# Reshaping a minibinder against a Flavobacterium DUF4468 protein

The starting design is a helical minibinder of 93 residues that lies against a DUF4468 domain-containing protein from an unclassified Flavobacterium. All structures, and the effect of every mutation, are inferred from computer predictions rather than measured.

Target sequence: MKKLLYMLFLISSVSYAQTLSVTPDGLRNPNDPEKTFVVLNLEGKTAKQLFDGSVKYITKNYQNPDKVIKGKIENEYIKFTTHIADFIIIKNSFAKVPITADYTVELNFKDGKVRYEVISLDMYDKSGRYKLHFKGEGAFSGYYIYNNKEELKKPEAKTALENYFNIKIENLLKTLQNPTEDNW

Starting binder sequence: DWKDLLKIAKKILKDVDEGDIKKIKKDMIKLLKQLPKMKKKTDKDDDDEQEILIGIDDVLYNILKNSKNNNLKYLRKVITKIIKVIEKQVKKS

The two are predicted to dock like this:
């Protein structure tokens, strides 16, 4: 019984190893750089189960879920927006710079799959004076992960940003795989 | 000009050595006011110069906005680091 469960879990984990990469053009699917989304495969789950589990995920992982959910279509779609005051930390030449983020995620549901897309991501210092850009434009407008020649200048910011969203995606997947534990 | 920035930064260090917080912040404002002149002269393809200027602006602005940063030891550490970075830029030019 437990050996069969481990085999099913391992197979599911391989099927659901989806990530977003940080690129000069933003968050991209590493398997198809033109795609800004990943698809989570959850065979045996209905669109209703995936929708309800995603509402549970948002409720557990974000403060004030009634305020963060900006739109939903029952069993089809959720859009949520959040503000994270201490999102990541970057460095300039003189100091650590805490970065605040405002971002929006769209979830789309079908039987057996969820499409996860970060449709906007605004990153900026605590004062709001300087943005963190994916790619520098050669303008005096902020910090950048890649310069305007697409050379990586802030590898720690790339890693932190990838870790943040991929942990969020992993937690969504885990929630959808095991949506309820009603007995305490 | 980087040399003009260096002159102001060294004046701030002198103010730190004198322990005069009001004078330190006044001269930090002078340095901040010089930065837009540098932004217009900086080569748009020199990402490193642009990031240095943004870094100076950001760190001084945060010091001026947050009274928790009125510690003289901290202010000396910050301005000393700014001076070192500007001296490197003066030598490159």
């Amino acid at each position: 019984m437990k050996k069969l469960l481990y085999m099913l879990f391992l197979i599911s984990s391989v099927s659901y190893a989806q990530t977003l990469s940080v690129t000069p053009d933003g968050l991209r699917n590493p398997n198809d750089p033109e795609k800004t989304f990943v698809v989570l495969n959850l065979e045996g789950k209905t669109a209703k189960q995936l929708f309800d589990g995603s509402v549970k995920y948002i409720t557990k992982n974000y403060q004030n879920p009634d305020k963060v959910i900006k739109g939903k279509i029952e069993n089809e779609y959720i859009k949520f927006t959040t503000h994270i005051a201490d999102f990541i930390i970057i460095k300039n030449s003189f100091a650590k710079v805490p970065i605040t983020a405002d971002y929006t995620v769209e979830l789309n549901f079908k039987d057996g799959k969820v499409r996860y897309e970060v449709i906007s991501l605004d990153m900026y210092d605590k004062s709001g004076r300087y943005k963190l850009h994916f790619k520098g434009e050669g303008a005096f407008s902020g910090y950048y992960i890649y310069n305007n020649k697409e050379e990586l200048k802030k590898p720690e910011a790339k890693t932190a940003l990838e870790n943040y969203f991929n942990i969020k995606i992993e937690n969504l997947l885990k929630t959808l795989q095991n949506p309820t534990e009603d007995n305490w | 000009d980087w040399k003009d920035l260096l002159k102001i930064a060294k004046k701030i260090l002198k103010d730190v050595d004198e322990g005069d917080i009001k004078k330190i912040k006044k001269d930090m404002i002078k340095l901040l006011k010089q930065l837009p002149k540098m932004k217009k002269k900086t080569d748009k393809d020199d990402d490193d110069e642009q990031e240095i200027l943004i870094g100076i602006d950001d760190v001084l602005y945060n010091i001026l906005k947050n009274s928790k940063n009125n510690n003289l030891k901290y202010l000396r550490k910050v301005i000393t680091k700014i001076i070192k970075v500007i001296e490197k830029q003066v030598k490159k030019s």

The binder's helix 3 makes most of the contacts, across a site built largely from loops. Its Ile54 nestles among target Tyr130, Phe140, Gly142 and Tyr143, while Asp48, Glu51 and Asp57 form salt bridges with target Lys153, Lys154 and Arg129, respectively. Target Phe94 rests against Ile56 and Val59 of helix 3 and Lys81, Ile82 and Val85 of helix 4.

Every mutation is in the binder. Each design is made from, and compared with, the parent sequence, meaning the best design so far.

## Asp58→Gln

Q: What does Asp58→Gln do in helix 3?

A: Predicted affinity stays about the same, so the parent sequence is kept. Asp58 hydrogen-bonds to target Tyr143 but lies near the similarly charged target Asp125. Glutamine removes that like-charge pairing and hydrogen-bonds to both. It also gains packing on target Val97 while losing it on Tyr130, so gains and losses may cancel.

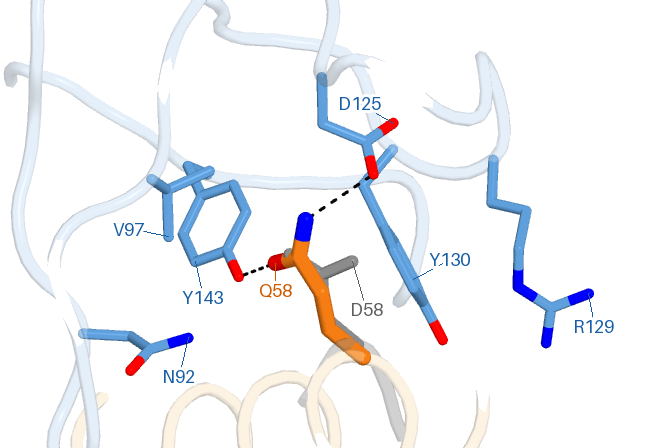
Asp58→Gln, with the old side chain in gray, the new one in orange, and target residues including Val97, Asp125 and Tyr143 in blue. The close-ups each come from a single predicted structure, whose polar contacts are dashed; the discussion ignores those that don't recur across predictions.

## Leu53→Val + Tyr61→Ser

Q: How does helix 3 respond to the smaller side chains of Leu53→Val + Tyr61→Ser?

A: The design scores level with the parent sequence and is set aside. Valine still reaches target Phe140, whereas serine gives up the tyrosine's packing against target Ser127 and Arg129, only grazing the latter. Binder Asp58 gains a salt bridge to Arg129, which may compensate.

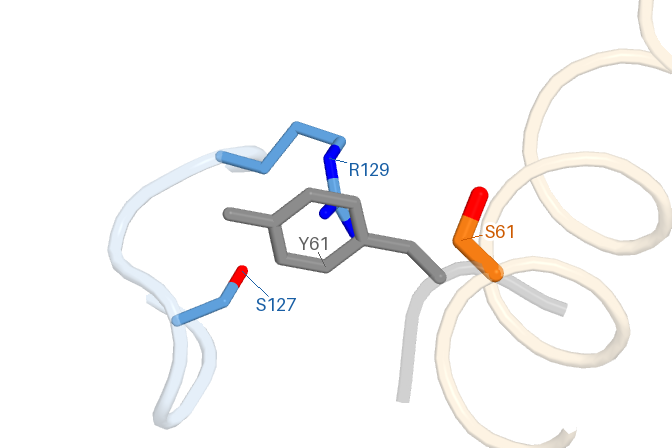
Tyr61→Ser beside target Ser127 and Arg129.

## Lys39→Ile + Leu53→Arg

Q: What comes of Lys39→Ile + Leu53→Arg, in helices 2 and 3?

A: The modelled interaction hardly changes, and neither mutation is kept. Isoleucine touches target Phe140 as the lysine did, while arginine loses the leucine's contact with that ring and finds no lasting partner. Packing from position 53 appears dispensable here.

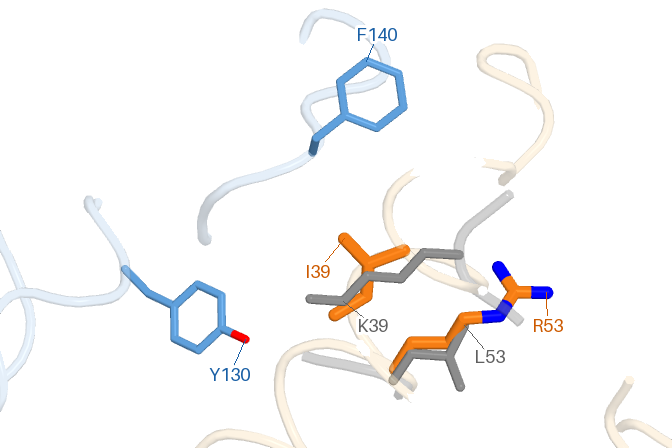
Lys39→Ile + Leu53→Arg with target Tyr130 and Phe140.

## Ile54→Ser

Q: What is the effect of Ile54→Ser in helix 3?

A: It is expected to reduce affinity, so isoleucine stays. Serine keeps contact with target Tyr130 and hydrogen-bonds to the Phe140 backbone, but loses the packing against Phe140, Gly142 and Tyr143. A small polar group is probably a poor substitute for hydrophobic bulk among these aromatic rings.

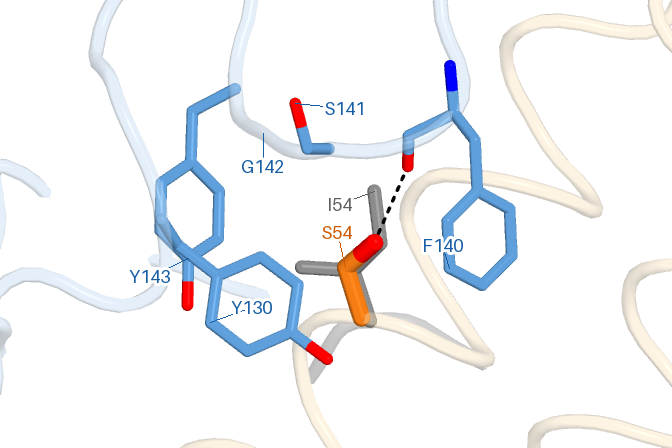
Ile54→Ser among target Tyr130, Phe140, Gly142 and Tyr143.

## Gln50→Thr + Tyr61→Arg

Q: How does Gln50→Thr + Tyr61→Arg fare in helix 3?

A: It scores about the same, and the parent sequence stands. Threonine trades the glutamine's hydrogen bond to the target Gly138 backbone for packing on Tyr144. Arginine still lies against target Arg129, but brings positive charges together. The separate effects of the mutations cannot be told apart.

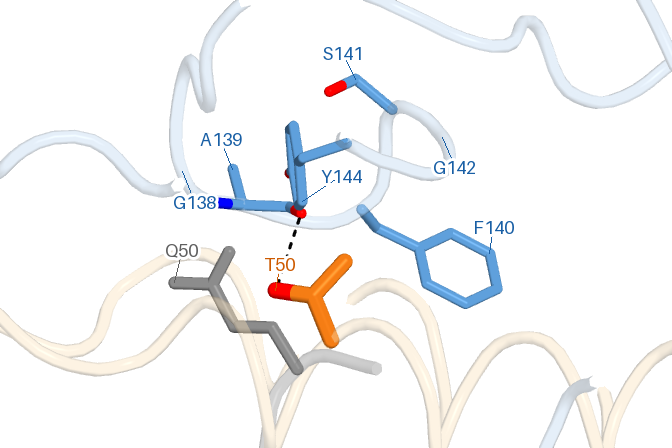
Gln50→Thr near target Gly138, Phe140 and Tyr144.

## Tyr61→His

Q: Does Tyr61→His, a different ring in helix 3, make a difference?

A: Little change in affinity is expected, and tyrosine is retained. Histidine keeps the contact with target Arg129 and drops the one with Ser127. Together with the serine and arginine designs, this suggests that position 61 is tolerant.

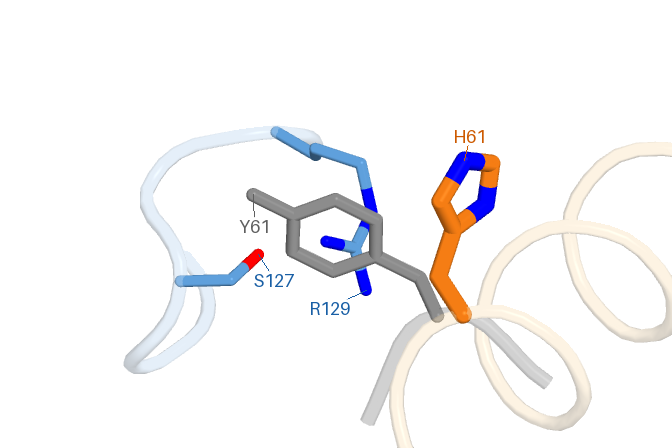
Tyr61→His next to target Ser127 and Arg129.

## Ile52→Ala + Asp57→Glu

Q: What follows from Ile52→Ala + Asp57→Glu in helix 3?

A: The modelled interaction is about as strong as before, so the pair is not adopted. Ile52 only brushes target Ser93 and Phe94, leaving alanine little to lose. Glutamate keeps the hydrogen bond to target Tyr130 but not the salt bridge to Arg129. Binder Asp58 takes over that bridge, which may cover the loss.

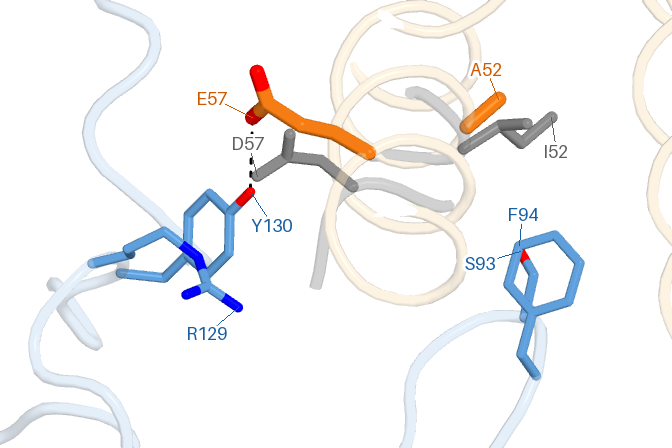
Ile52→Ala + Asp57→Glu with target Ser93, Phe94, Arg129 and Tyr130.

## Ile82→Met

Q: What happens with Ile82→Met in helix 4?

A: The design roughly ties with the parent sequence, which stays. Methionine lies against target Phe94 just as isoleucine does, so one sizeable hydrophobic side chain seems able to stand in for the other.

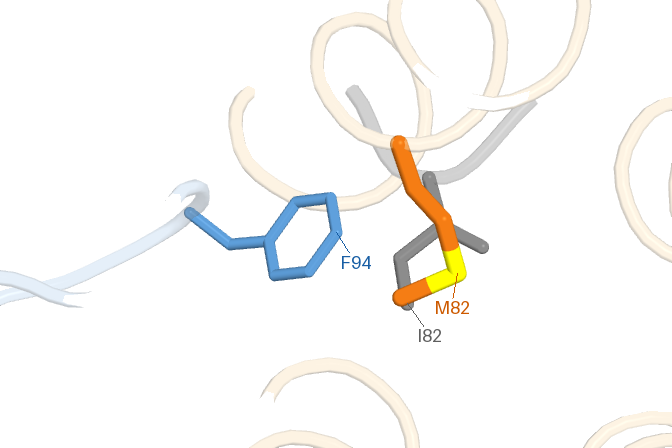
Ile82→Met beside target Phe94.

## Gly55→Asp

Q: What does adding a side chain to helix 3 with Gly55→Asp do?

A: It is expected to enhance affinity, and this design becomes the parent sequence. Glycine makes only glancing contact with target Asn92, Phe94 and Tyr143. Aspartate packs against Asn92, Ser93 and Phe94 and hydrogen-bonds to both the backbone and side chain of Ser93. The carboxylate probably anchors a loop that glycine could scarcely reach.

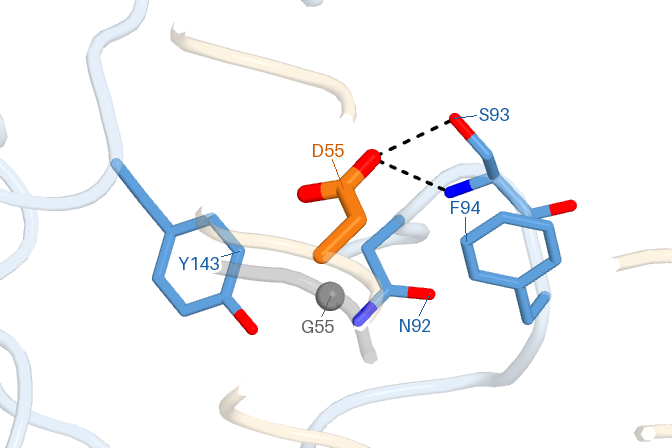
Gly55→Asp with target Asn92, Ser93, Phe94 and Tyr143.

## Gln50→Tyr

Q: How does the new parent sequence take Gln50→Tyr in helix 3?

A: Predicted affinity is essentially unchanged, so glutamine remains. In this parent sequence Gln50 rests on target Phe140. Tyrosine spreads across Ala139, Phe140 and Tyr144 and hydrogen-bonds to the backbone of Phe140 and Ser141. The contacts do not explain why this brings no gain.

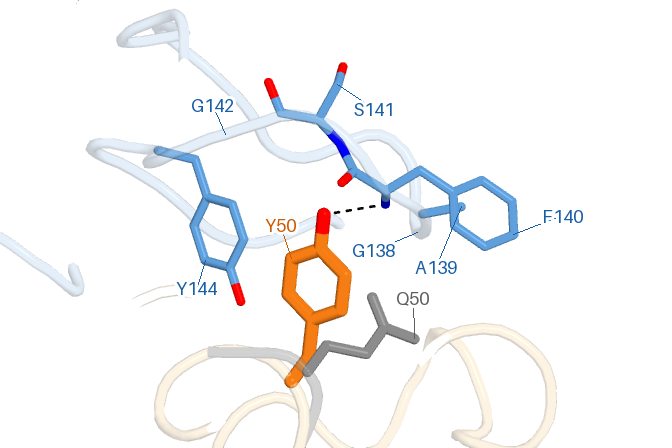
Gln50→Tyr alongside target Ala139, Phe140, Ser141 and Tyr144.

## Asp57→Asn

Q: What if Asp57→Asn turns a helix 3 acid into its amide?

A: The modelled interaction gets much weaker, and the mutation is dropped. Asparagine still hydrogen-bonds to target Tyr130 and now touches Phe140, but cannot form the salt bridge to Arg129. Binder Asp58 also loses its hydrogen bond to target Tyr143. Since acid and amide are so alike in shape, the missing charge is the likely cause.

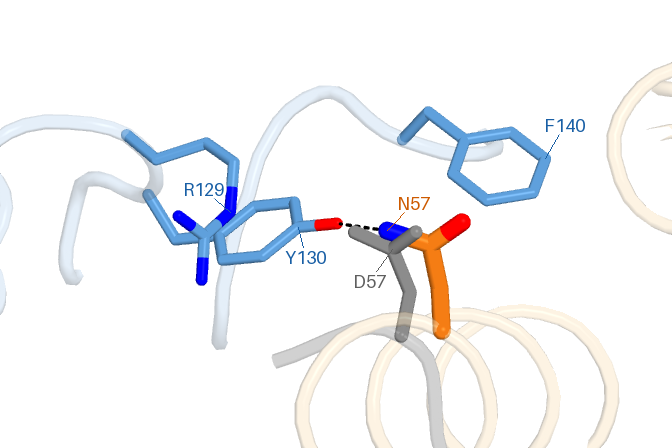
Asp57→Asn near target Arg129, Tyr130 and Phe140.

## Ile56→Ala

Q: What results from trimming helix 3 with Ile56→Ala?

A: This design scores above the parent sequence and replaces it. Alanine still touches target Phe94, and binder Asp55 gains a backbone hydrogen bond to target Asn92, although the salt bridge from binder Asp48 to target Lys153 is lost. The smaller side chain may let the Phe94 loop settle better, but the mixed contact changes leave that uncertain.

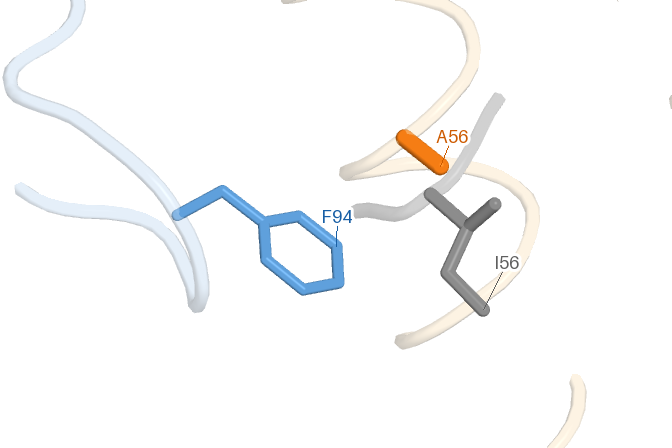
Ile56→Ala next to target Phe94.

## Asp57→His

Q: Where does Asp57→His, in helix 3, leave the design?

A: It scores far below the parent sequence, so aspartate stays. Like asparagine, histidine keeps the hydrogen bond to target Tyr130 and touches Phe140 while losing the salt bridge to Arg129. Given that the glutamate design held level, negative charge appears to be what this position needs.

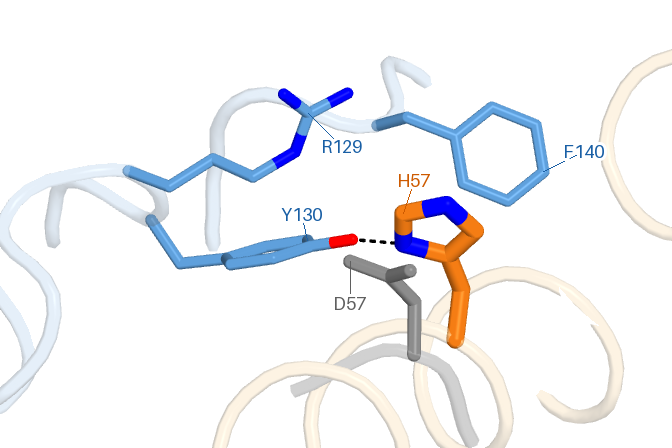
Asp57→His with target Arg129, Tyr130 and Phe140.

## Glu51→Met

Q: Does removing a helix 3 charge with Glu51→Met matter?

A: No real shift in affinity is predicted, and the parent sequence is unchanged. Glu51 by now only skims target Ser93, having lost its original salt bridge, and methionine makes no stable contact. There seems to be little at stake here.

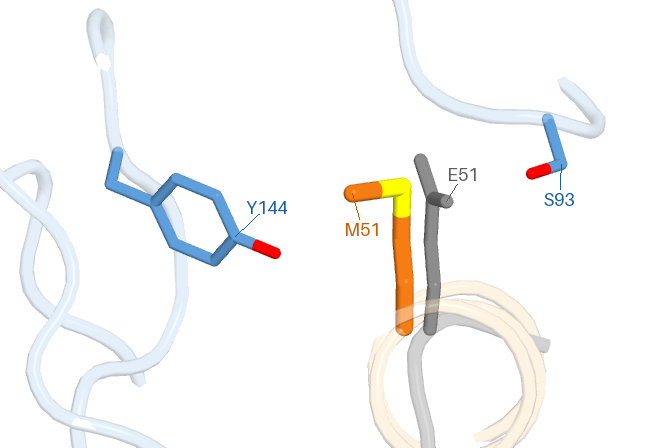
Glu51→Met near target Ser93 and Tyr144.

## Ile82→Asn

Q: How does helix 4 take the polar mutation Ile82→Asn?

A: The modelled interaction gets weaker, and isoleucine is kept. Asparagine still touches target Phe94, so the difference probably lies in the nature of the contact. An amide offers the ring a less hydrophobic surface than either isoleucine or methionine.

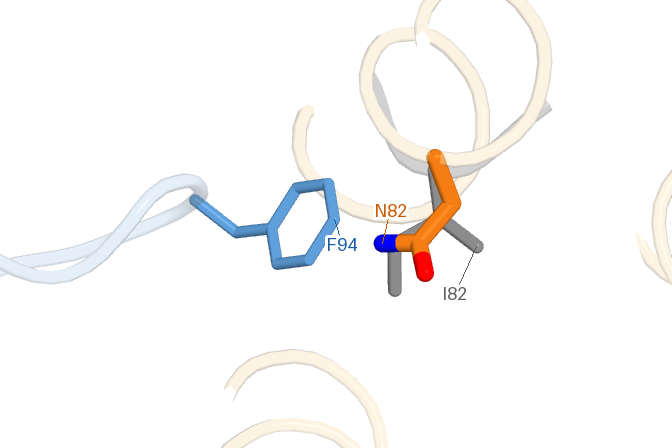
Ile82→Asn beside target Phe94.

## Asp55→Arg

Q: What does the charge reversal Asp55→Arg do in helix 3?

A: It is expected to reduce affinity sharply and is not carried forward. Arginine still contacts target Asn92 and Phe94 and hydrogen-bonds to the Ser93 side chain, but loses the packing on Ser93 and the bond to its backbone. Binder Ala56 also parts from Phe94. A short hydrogen-bond acceptor apparently fits this loop better than a long, positive donor.

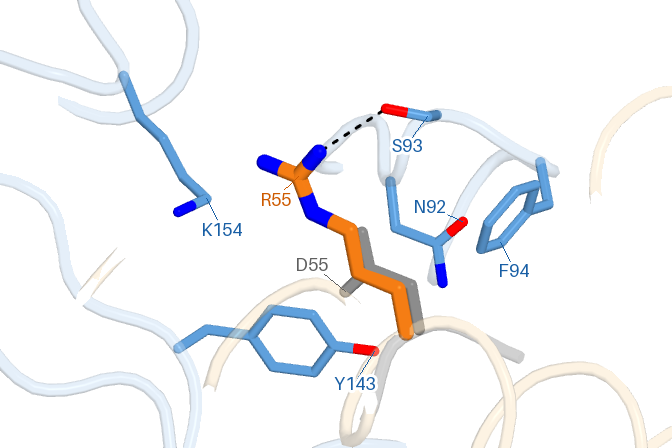
Asp55→Arg with target Asn92, Ser93, Phe94 and Lys154.

## Lys44→Met

Q: What about Lys44→Met, in the loop before helix 3?

A: The design scores far below the parent sequence, so lysine remains. Lys44 has only faint contact with target Gly138 and Ala139, and methionine has none that persists. Elsewhere, binder Asp55 loses its backbone hydrogen bond to target Asn92, but the contacts do not account for so large a drop.

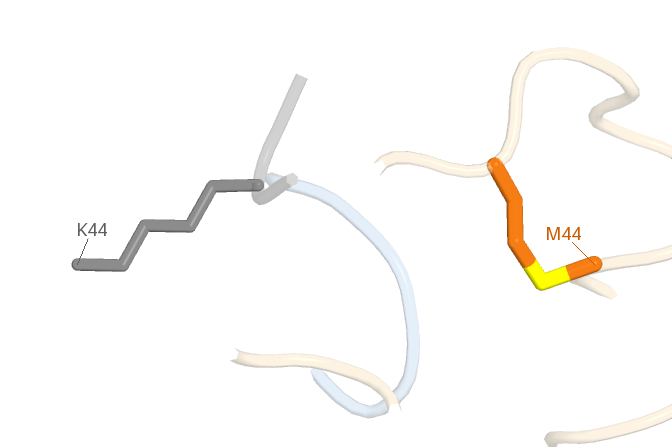
Lys44→Met, with the old binder laid onto the new pose and no target residue near enough to draw.

## Asp47→Glu + Asp58→Gln

Q: What happens when Asp47→Glu + Asp58→Gln enter helix 3 together?

A: The modelled interaction gets stronger, and both mutations join the parent sequence. Asp47 hydrogen-bonds to the target Gly138 backbone but sits near the negative Glu137, whereas glutamate forms a salt bridge with target Lys153. Gln58 replaces an acid close to target Asp125 with hydrogen bonds to Asp125 and Asn92, and binder Asp55 takes over the bond to target Tyr143. Relief of charge repulsion plausibly helps. Neither mutation can take the credit alone, since Asp58→Gln by itself changed little in the starting design and Asp47→Glu is untested singly.

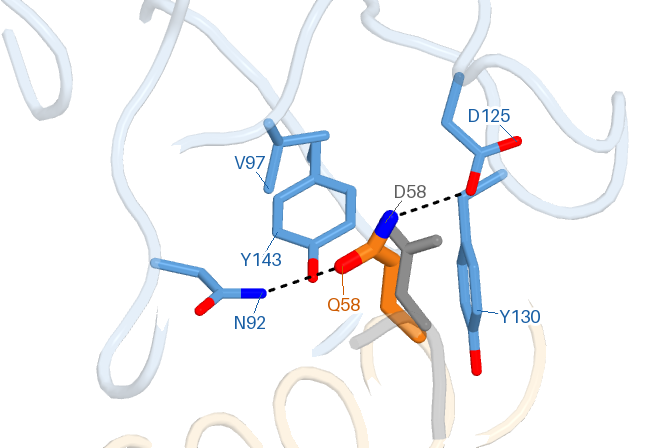
Asp58→Gln among target Asn92, Val97, Asp125, Tyr130 and Tyr143.

## Asp47→Glu + Gly55→Asp + Ile56→Ala + Asp58→Gln

The best design overall carries these four mutations. It scores far above the starting design, and its interface is predicted with confidence.

Final binder sequence: DWKDLLKIAKKILKDVDEGDIKKIKKDMIKLLKQLPKMKKKTDKDDEDEQEILIDADQVLYNILKNSKNNNLKYLRKVITKIIKVIEKQVKKS

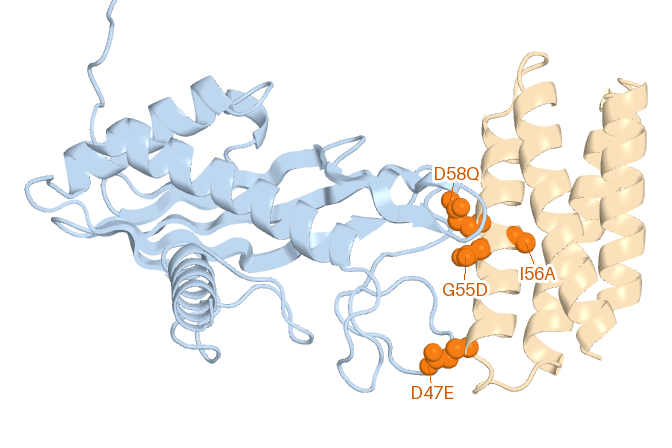
The whole final complex, with the target in pale blue, the binder in pale orange, and side chains that differ from the start as orange spheres.

## What this target wants from a binder

The predictions favor a helix 3 that sets hydrophobic packing beside well-placed acids. Position 54 suits a bulky nonpolar side chain against target Tyr130, Phe140 and Tyr143. Position 55 suits aspartate, hydrogen-bonded to target Ser93, and position 57 a negative charge near target Arg129. Around target Phe94, the favored binder surface is largely hydrophobic, with Val59, Val85, isoleucine or methionine at 82, and a small alanine at 56. Glutamate at 47 and glutamine at 58 are favored as a pair, facing target Lys153 and Asp125.

The predictions argue against serine at 54, asparagine at 82, arginine at 55 and loss of the charge at 57. They also favor keeping Lys44 over methionine, for reasons that remain unclear. Binder positions 39, 50 to 53 and 61 tolerate the mutations tried, and extra contacts at 50 bring no predicted gain. The modelled interface appears to rest chiefly on positions 54, 55 and 57 and on the nonpolar cradle for target Phe94.